Side-chain preferences of a nanobody against an MPN domain-containing protein

The nanobody covered a largely hydrophobic surface of an MPN domain-containing protein from Pseudomonadota, formed by helices, strands and loops and interspersed with charged residues. All structures and outcomes described here were predicted by computation, and none was tested in the laboratory.

Target sequence: MNLTLLDRAQLEAMVLEPSIVETEPLRCSESLATDILPPAADGRSVRLRHVLAAAHELLVRVASQAIQGRCLLGSPNLVKDFLKVHFAGAERETFVVLFLDAHLRVIAVEEMFTGTLTQTSVYPREVLKRALAHNAAHVICAHSHPSGDAQPSRADEHLTQSLKSALACIDVRLMDHLVVAGSACVSFAETGLL

Starting nanobody sequence: EVQLVESGGGLVQPGGSLTLSCAASGFTSGINYMAWYRQAPGKKRELVAGILRDGIPFYADSVKGRFTISRDNAKNSVYLQMNSLRAEDTAVYYCAAGRGWWSPYWNGSAYWGQGTLVTVSS

Structure prediction before any mutation:
């Protein structure tokens, strides 16, 4: 199920109304399905993952709205909090780009190149297209390391340099690249890699 | 080692003006971000204005139009021109510097001055 397609009310119902699972009985014509799976363990585990996934999507939306229009120099903790929420529980690498205007206000946040674990899934051309579409002056990018190790890889360094060079050609500054691994966060700019 | 020295604080009447200066000394080749923060008694430290090496400034909403930040990269110095001062501008003003704009929030990455007191009082 793609939770990003659900509206807020649908997500809230998934979190607040356990009755869809508990009060809608499968005991009518589906009795054969219950013989295969332990009902308490499987049902409880499925329900927990379902509730957590919906709650996560709601939190991502709240955090994204909280940074929209905000100047990042005045609110860097909100961006850090957004990224930690966004990447929480991620099982694969995801790549997020924050597009900023000339006054360092967040004008858009886009998840790009989801679904692969390799650097080759991030194409600078696509980032440039979105930067131009938003009329961005600055970009911050971030990605997750599901391994829990926030140390940038050689591939991360190569991608960062490629993005920096490509964005500079259209007068867009790559302000930073952040690597998030659980609660750890490493900045390319702060470590001298940018 | 990088050291930041603030100057220019003092007592001023409402509507008055002050200029704060901060000079960085020591090894400074990696400093891209310089800023002024302030902390009033009983309040959290808040960003007042920041400026990147290429001159891009940022201002808190409370000081826009009244304060102007500038920097001199050759001297590794940052200045805050404060006009139309109000009683609520009373605070200790701190200079901050770092490699990136995250530095004040990144586990000891920023360099901080000792602070200079600005009092706006009649």
């Amino acid at each position: 199920m793609n939770l990003t397609l659900l509206d807020r009310a649908q997500l809230e119902a998934m979190v607040l109304e356990p009755s869809i699972v508990e009060t809608e009985p499968l005991r009518c014509s589906e009795s054969l399905a219950t013989d295969i799976l332990p009902p308490a363990a499987d049902g409880r585990s499925v329900r927990l993952r379902h509730v957590l996934a919906a709650a996560h999507e709601l939190l991502v939306r709240v955090a994204s709205q909280a940074i929209q229009g905000r100047c990042l120099l005045g609110s860097p903790n909100l961006v850090k909090d957004f990224l930690k929420v966004h990447f929480a529980g991620a099982e694969r690498e995801t790549f997020v780009v924050l597009f900023l205007d000339a006054h360092l206000r967040v004008i858009a946040v886009e998840e790009m190149f989801t679904g692969t674990l390799t650097q080759t899934s991030v194409y600078p051309r696509e980032v440039l297209k979105r930067a131009l579409a938003h009329n961005a002056a600055h970009v911050i990018c971030a990605h997750s390391h599901p391994s829990g190790d926030a140390q940038p890889s050689r591939a991360d360094e190569h991608l960062t340099q490629s993005l920096k060079s490509a964005l500079a050609c259209i007068d867009v500054r790559l302000m930073d690249h952040l690597v998030v691994a659980g609660s750890a966060c490493v900045s390319f700019a702060e470590t001298g890699l940018l | 080692e990088v050291q930041l020295v603030e100057s220019g604080g003092g007592l001023v009447q409402p509507g008055g003006s002050l200029t704060l200066s901060c000079a960085a000394s020591g090894f400074t080749s990696g400093i891209n971000y310089m800023a002024w923060y302030r902390q009033a008694p009983g309040k959290k430290r808040e960003l007042v204005a920041g400026i990147l090496r290429d001159g891009i400034p940022f201002y808190a909403d409370s000081v826009k139009g009244r304060f102007t930040i500038s920097r001199d990269n050759a001297k590794n110095s940052v200045y805050l021109q404060m006009n139309s001062l109000r009683a609520e501008d009373t605070a200790v003003y701190y200079c901050a510097a770092g490699r990136g704009w995250w530095s004040p929030y990144w586990n000891g990455s920023a360099y901080w001055g000792q602070g200079t007191l600005v009092t706006v009082s009649s």

Residues are numbered sequentially along each chain, not by an antibody scheme. In the starting design, binder Y33, L47 and F58 gathered around target L73, and binder D54 formed a salt bridge with target R173. The third complementarity-determining region (CDR3) lay across target P76, K80 and E190.

(1) The W102L variant was predicted to bind far more strongly than the starting design and became the running best. In CDR3, the tryptophan had contacted target P76, V79, K80, L178 and E190 and hydrogen-bonded to target D176. Leucine kept the P76 and E190 contacts and added a backbone hydrogen bond to E190, suggesting that a smaller side chain let the loop settle more favorably.

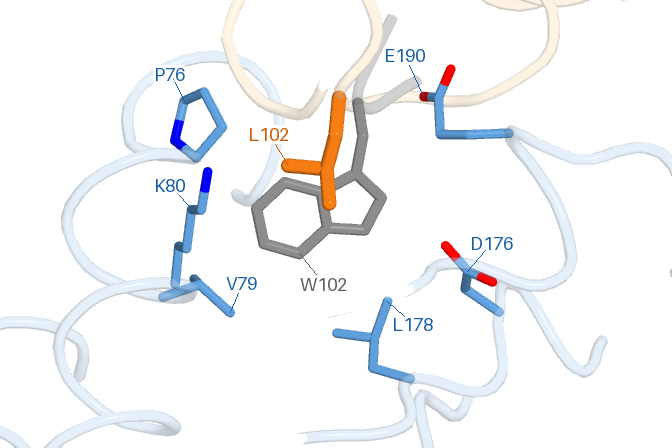
W102L beside target P76, V79, K80, D176, L178 and E190, with the old side chain in gray, the new one in orange and target residues in blue. These views use one predicted model apiece and draw its polar contacts as dashes; the description keeps to bonds found in a majority of the models.

(2) On computed evidence, L102Y seemed to hurt binding greatly. Tyrosine rested against target L178 instead of P76 and E190, and both it and binder S103 lacked the earlier backbone hydrogen bonds to E190. Like tryptophan, this aromatic residue was probably too bulky here, and leucine was retained.

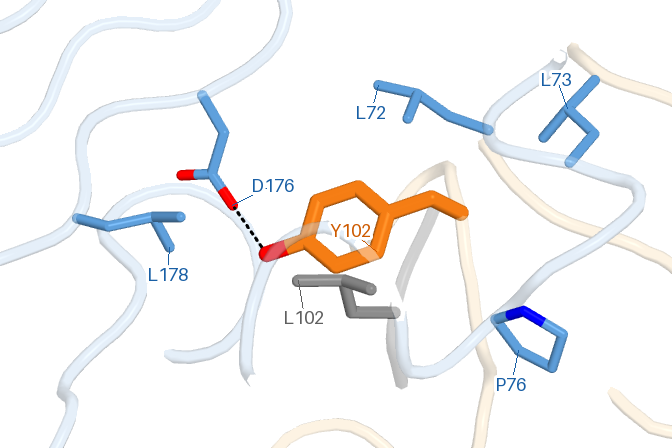
L102Y near target P76, D176 and L178, with the old binder laid onto the new pose.

(3) For predicted binding, Y33G was highly detrimental and was not kept. The CDR1 tyrosine had lain against target L73, whereas glycine made no lasting contact. Binder R99 and G100 also lost their interactions with target E190, so the ring may have helped position the wider interface.

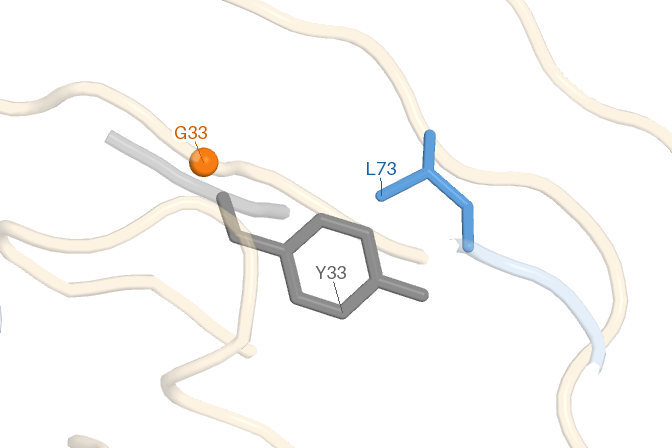
Y33G beside target L73.

(4) With I56L/Y105V, the modelled hold on the target loosened sharply, and neither change was kept. In CDR2, leucine touched target L104 as isoleucine had. In CDR3, valine lost the tyrosine's contact with target P76, and binder G100 lost its hydrogen bond to target E190. The shorter side chain at 105 was a plausible cause, although the changes were not separated.

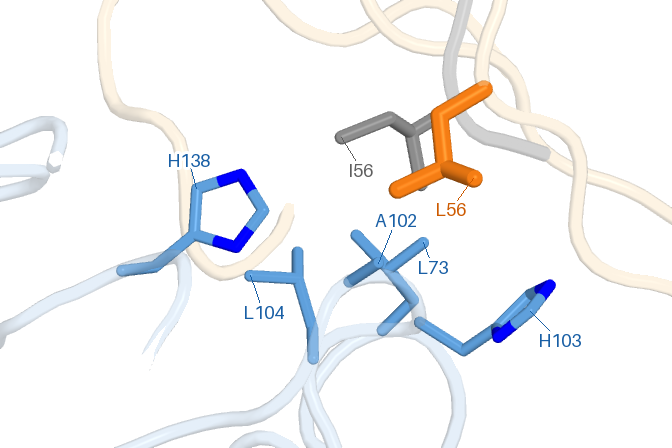
I56L near target L73, H103 and L104.

(5) The L52F/S103R variant was expected to bind far less strongly than the running best and was set aside. Binder L52, in CDR2, had contacted target L73 and L104, while S103 had hydrogen-bonded to target E190 through both backbone and side chain. Either larger residue might have crowded the interface, but the complex could not be modelled reliably enough to tell.

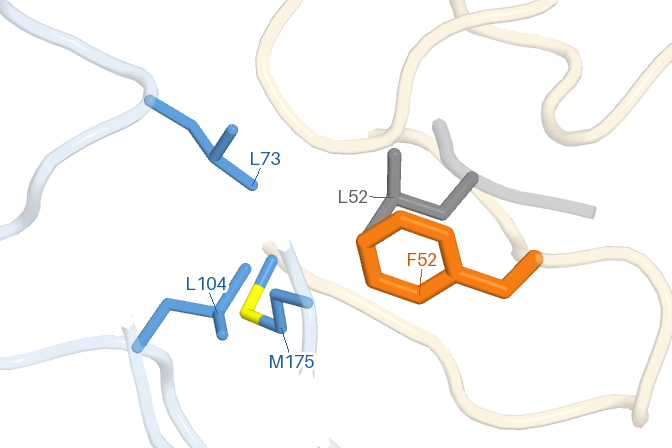
L52F near target L73, L104 and M175.

(6) In the prediction, F58I appeared to impair binding severely and was not adopted. The CDR2 phenylalanine had covered target C71, L73 and G74, whereas isoleucine met target L73, H103 and L104. Binder L52 and I56 each lost a contact, suggesting that the branched side chain displaced the loop.

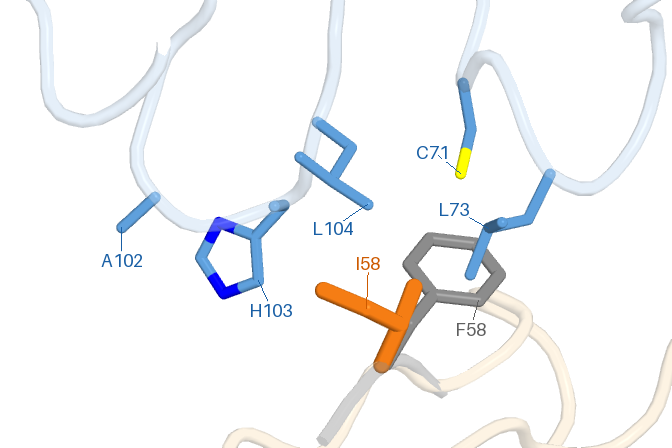
F58I near target C71, L73, H103 and L104, with the old binder laid onto the new pose.

(7) For computed binding, P57A/F58G was beneficial, and both changes entered the running best. Alanine grazed target C71 and L73, where proline had made no stable contact, and glycine only brushed the patch that phenylalanine had covered. The binder's framework gained contacts, with L47 meeting target G74 and P76 and D61 forming a salt bridge with target R70. Together, the smaller residues may have allowed a closer approach.

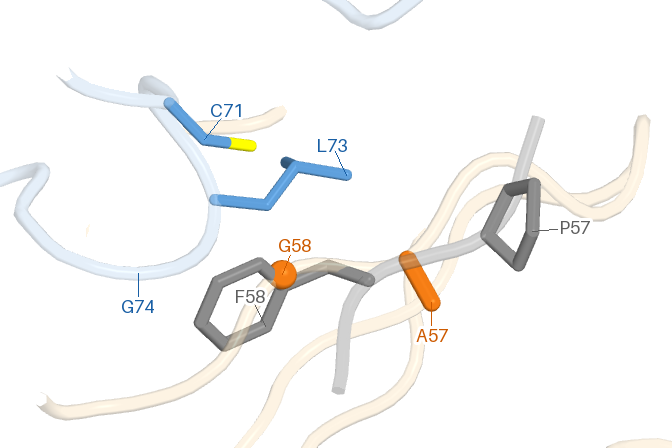
P57A/F58G beside target C71, L73 and G74.

(8) With G58Y, the predicted hold loosened, so glycine stayed. Tyrosine restored fuller contact with target C71, L73 and G74, but binder L47 lost target G74 and P76, and binder I56 lost target H103. The new packing apparently did not repay these losses.

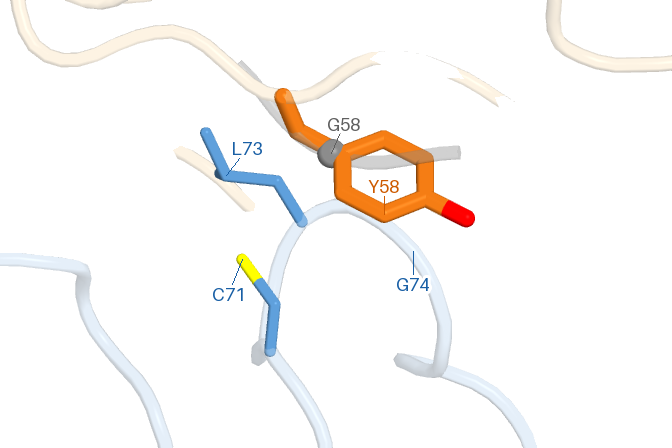
G58Y beside target C71, L73 and G74.

(9) The G50N/L102V variant was predicted to bind less strongly than the running best and was dropped. In CDR2, asparagine pressed against target L73, which glycine had only skimmed, and hydrogen-bonded to its backbone. Valine touched target P76, whereas leucine in the running best reached target L178. Burial of a polar amide or the shorter reach of valine could have outweighed the new bond.

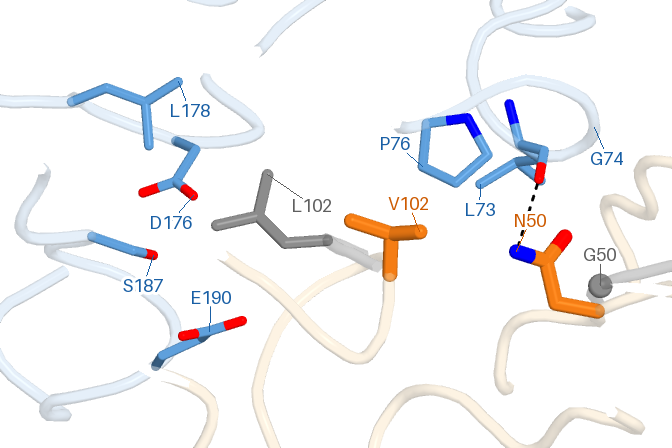
G50N/L102V near target L73, G74, P76, L178 and E190.

(10) As modelled, I56T seemed to hurt binding, and isoleucine was retained. Threonine preserved the contacts with target H103 and L104 and added one with target L73, so contacts alone did not explain the decline. Its hydroxyl group may have been poorly suited to these leucine neighbors.

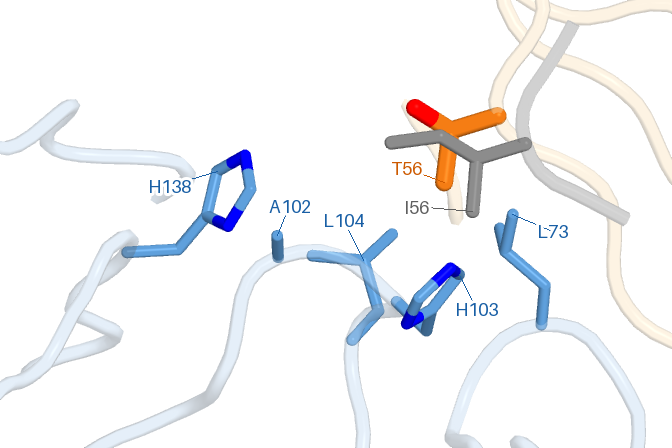
I56T near target L73, H103 and L104.

(11) For predicted binding, W106I/S109Y was beneficial, and both CDR3 changes were carried forward. Tryptophan had contacted target K80, L83 and C185, whereas isoleucine lay against target E190. Tyrosine covered target E190 and T191, where serine had scarcely reached E190. Binder W101, L102 and Y105 all gained contact with target K80, although W101 lost a hydrogen bond to target D176. The pair seemed to repack the loop as a whole.

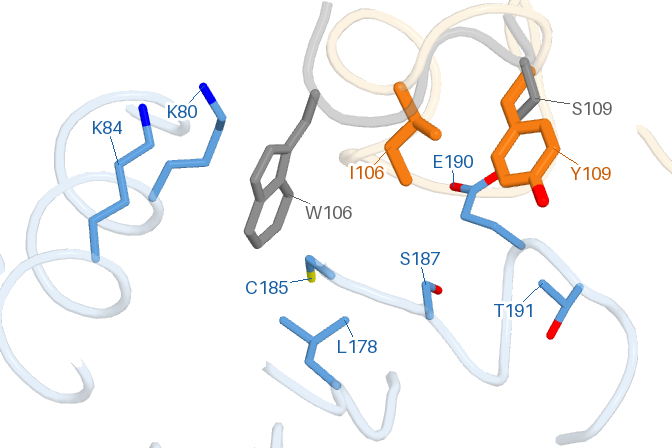
W106I/S109Y near target K80, C185, E190 and T191.

(12) With R53S/Y109S, the computed hold was essentially unchanged, and the running best stood. Neither residue at CDR2 position 53 engaged the target steadily, and serine at 109 gave up most of the tyrosine's contact with target E190 and T191. This hinted that the preceding gain owed more to W106I, unless R53S masked a loss.

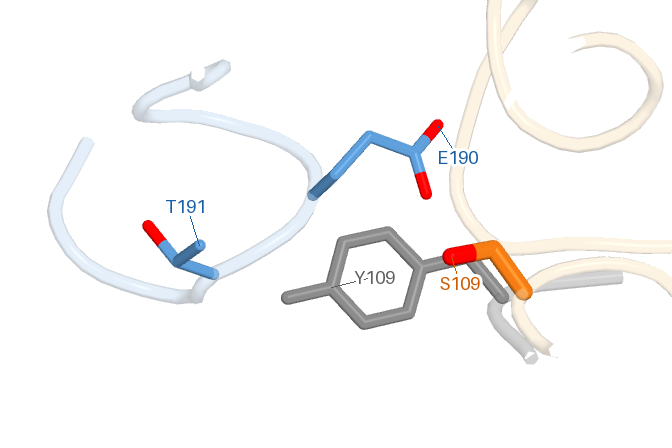
Y109S beside target E190 and T191.

(13) The G100S variant was expected to bind about as strongly as the running best and was not adopted. Serine kept this CDR3 position's backbone hydrogen bond to target E190 and added one from its side chain, while binder R99 gained a bond to the E190 backbone. Binder I106 and Y109 lost contact with target E190 and T191, respectively, which perhaps cancelled the gains.

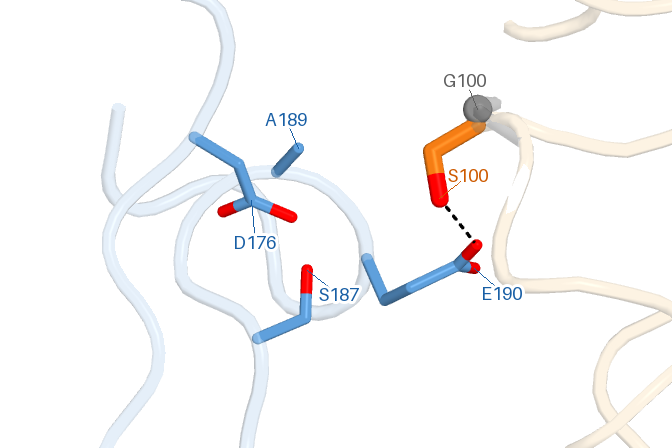
G100S near target D176, S187, A189 and E190.

(14) By prediction, R99G/Y105Q weakened binding greatly, and the pair was discarded. Arginine had rested on target E190, whereas glycine only grazed target A189, and glutamine lost the tyrosine's contacts with target P76 and K80. Binder G100 also lost its bond to target E190. The resemblance to I56L/Y105V suggested a role for the ring at 105, though neither variant isolated it.

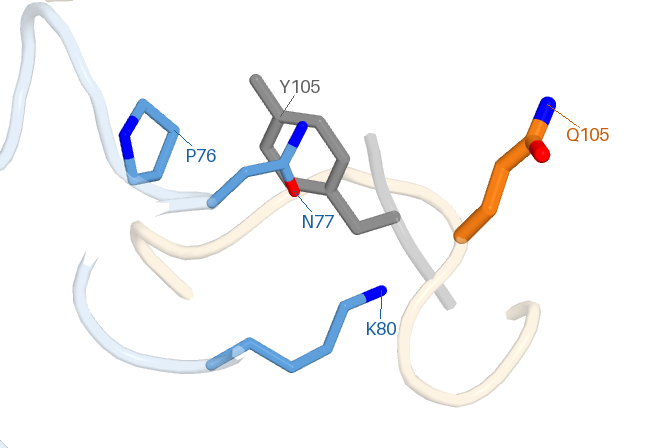
Y105Q near target P76, N77 and K80.

(15) For modelled binding, I106E/Y109S was detrimental and was not kept. Glutamate lay against target K80 instead of E190, and serine again gave up most contact with target E190 and T191. Binder W101 also lost target P76 and K80 while gaining target D176. Because Y109S had been tolerated alongside R53S, glutamate was the likelier cause, perhaps through repulsion from the acidic E190.

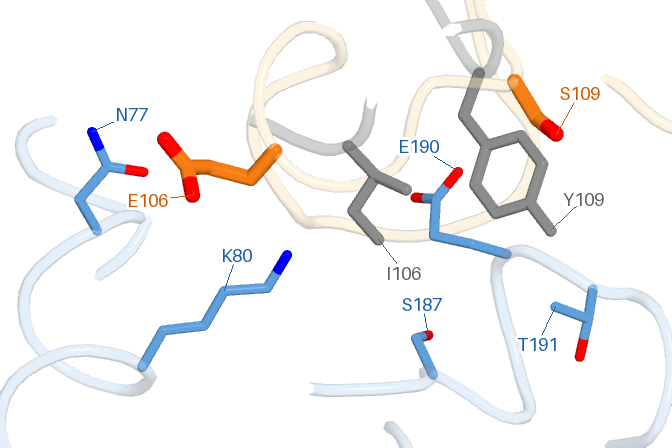
I106E/Y109S near target K80, E190 and T191.

(16) With G58F/Y59H, the predicted hold stayed about the same, and the running best was retained. Phenylalanine again covered target C71, L73 and G74, while histidine lost the tyrosine's faint contact with the latter two. The framework contacts of binder L47 and D61 disappeared, but CDR3 gained hydrogen bonds to target D176 and E190. The two arrangements appeared to be comparable ways of occupying the site.

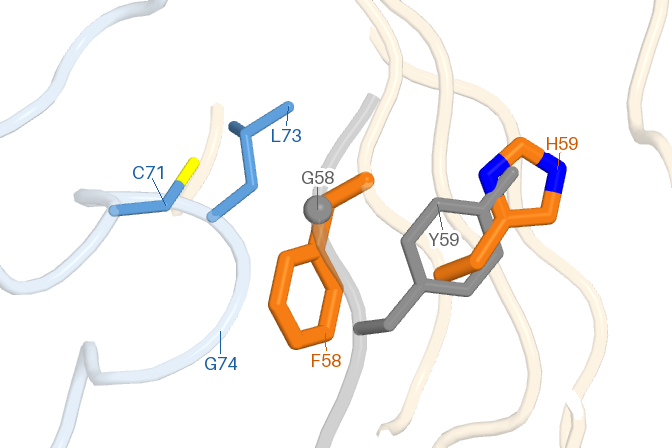
G58F/Y59H beside target C71, L73 and G74.

(17) The G50V/S103K variant was predicted to bind far less strongly than the running best and was not kept. Glycine had sat lightly against target L73, and serine had hydrogen-bonded to target E190. No dependable placement emerged for the variant, leaving its contacts unknown. As with L52F/S103R, a long basic residue may have fitted poorly despite the nearby acid, but the accompanying change could also have been responsible.

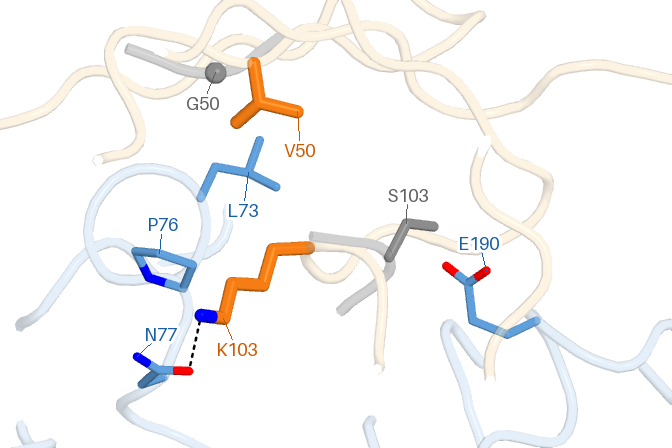
G50V/S103K near target L73, P76, N77 and E190.

The best design overall was variant 11, which carried P57A/F58G/W102L/W106I/S109Y. It was predicted to bind far more strongly than the starting design, and its interface was modelled with confidence.

Final nanobody sequence: EVQLVESGGGLVQPGGSLTLSCAASGFTSGINYMAWYRQAPGKKRELVAGILRDGIAGYADSVKGRFTISRDNAKNSVYLQMNSLRAEDTAVYYCAAGRGWLSPYINGYAYWGQGTLVTVSS

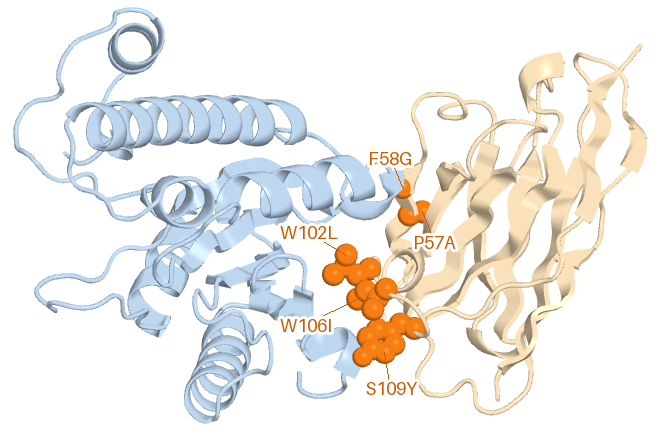
The final complex, with the target in pale blue, the binder in pale orange and side chains that differ from the start as orange spheres.

The predictions favored hydrophobic cover around target L73 and L104, supplied by an aromatic residue at binder position 33 and aliphatic residues at 52 and 56. Alanine at 57 with glycine at 58 accompanied closer framework contact, although phenylalanine at 58 did about as well when paired with histidine at 59. Salt bridges from binder D54 and D61 to target R173 and R70, respectively, and broad packing by binder W101 also featured in the best model, but these residues were never varied. Elsewhere in CDR3, the predictions favored leucine at 102 and, less certainly, tyrosine at 105, isoleucine at 106 and small residues at 100 and 103 that hydrogen-bonded to target E190. Binder positions 53 and 109 appeared tolerant.

The predictions argued against aromatic bulk at binder position 102, removal of the ring at 33, threonine at 56, and isoleucine or tyrosine at 58. On the evidence of paired changes only, they also disfavored larger residues at 50 and 52, long basic residues at 103, loss of the ring at 105 and an acid at 106.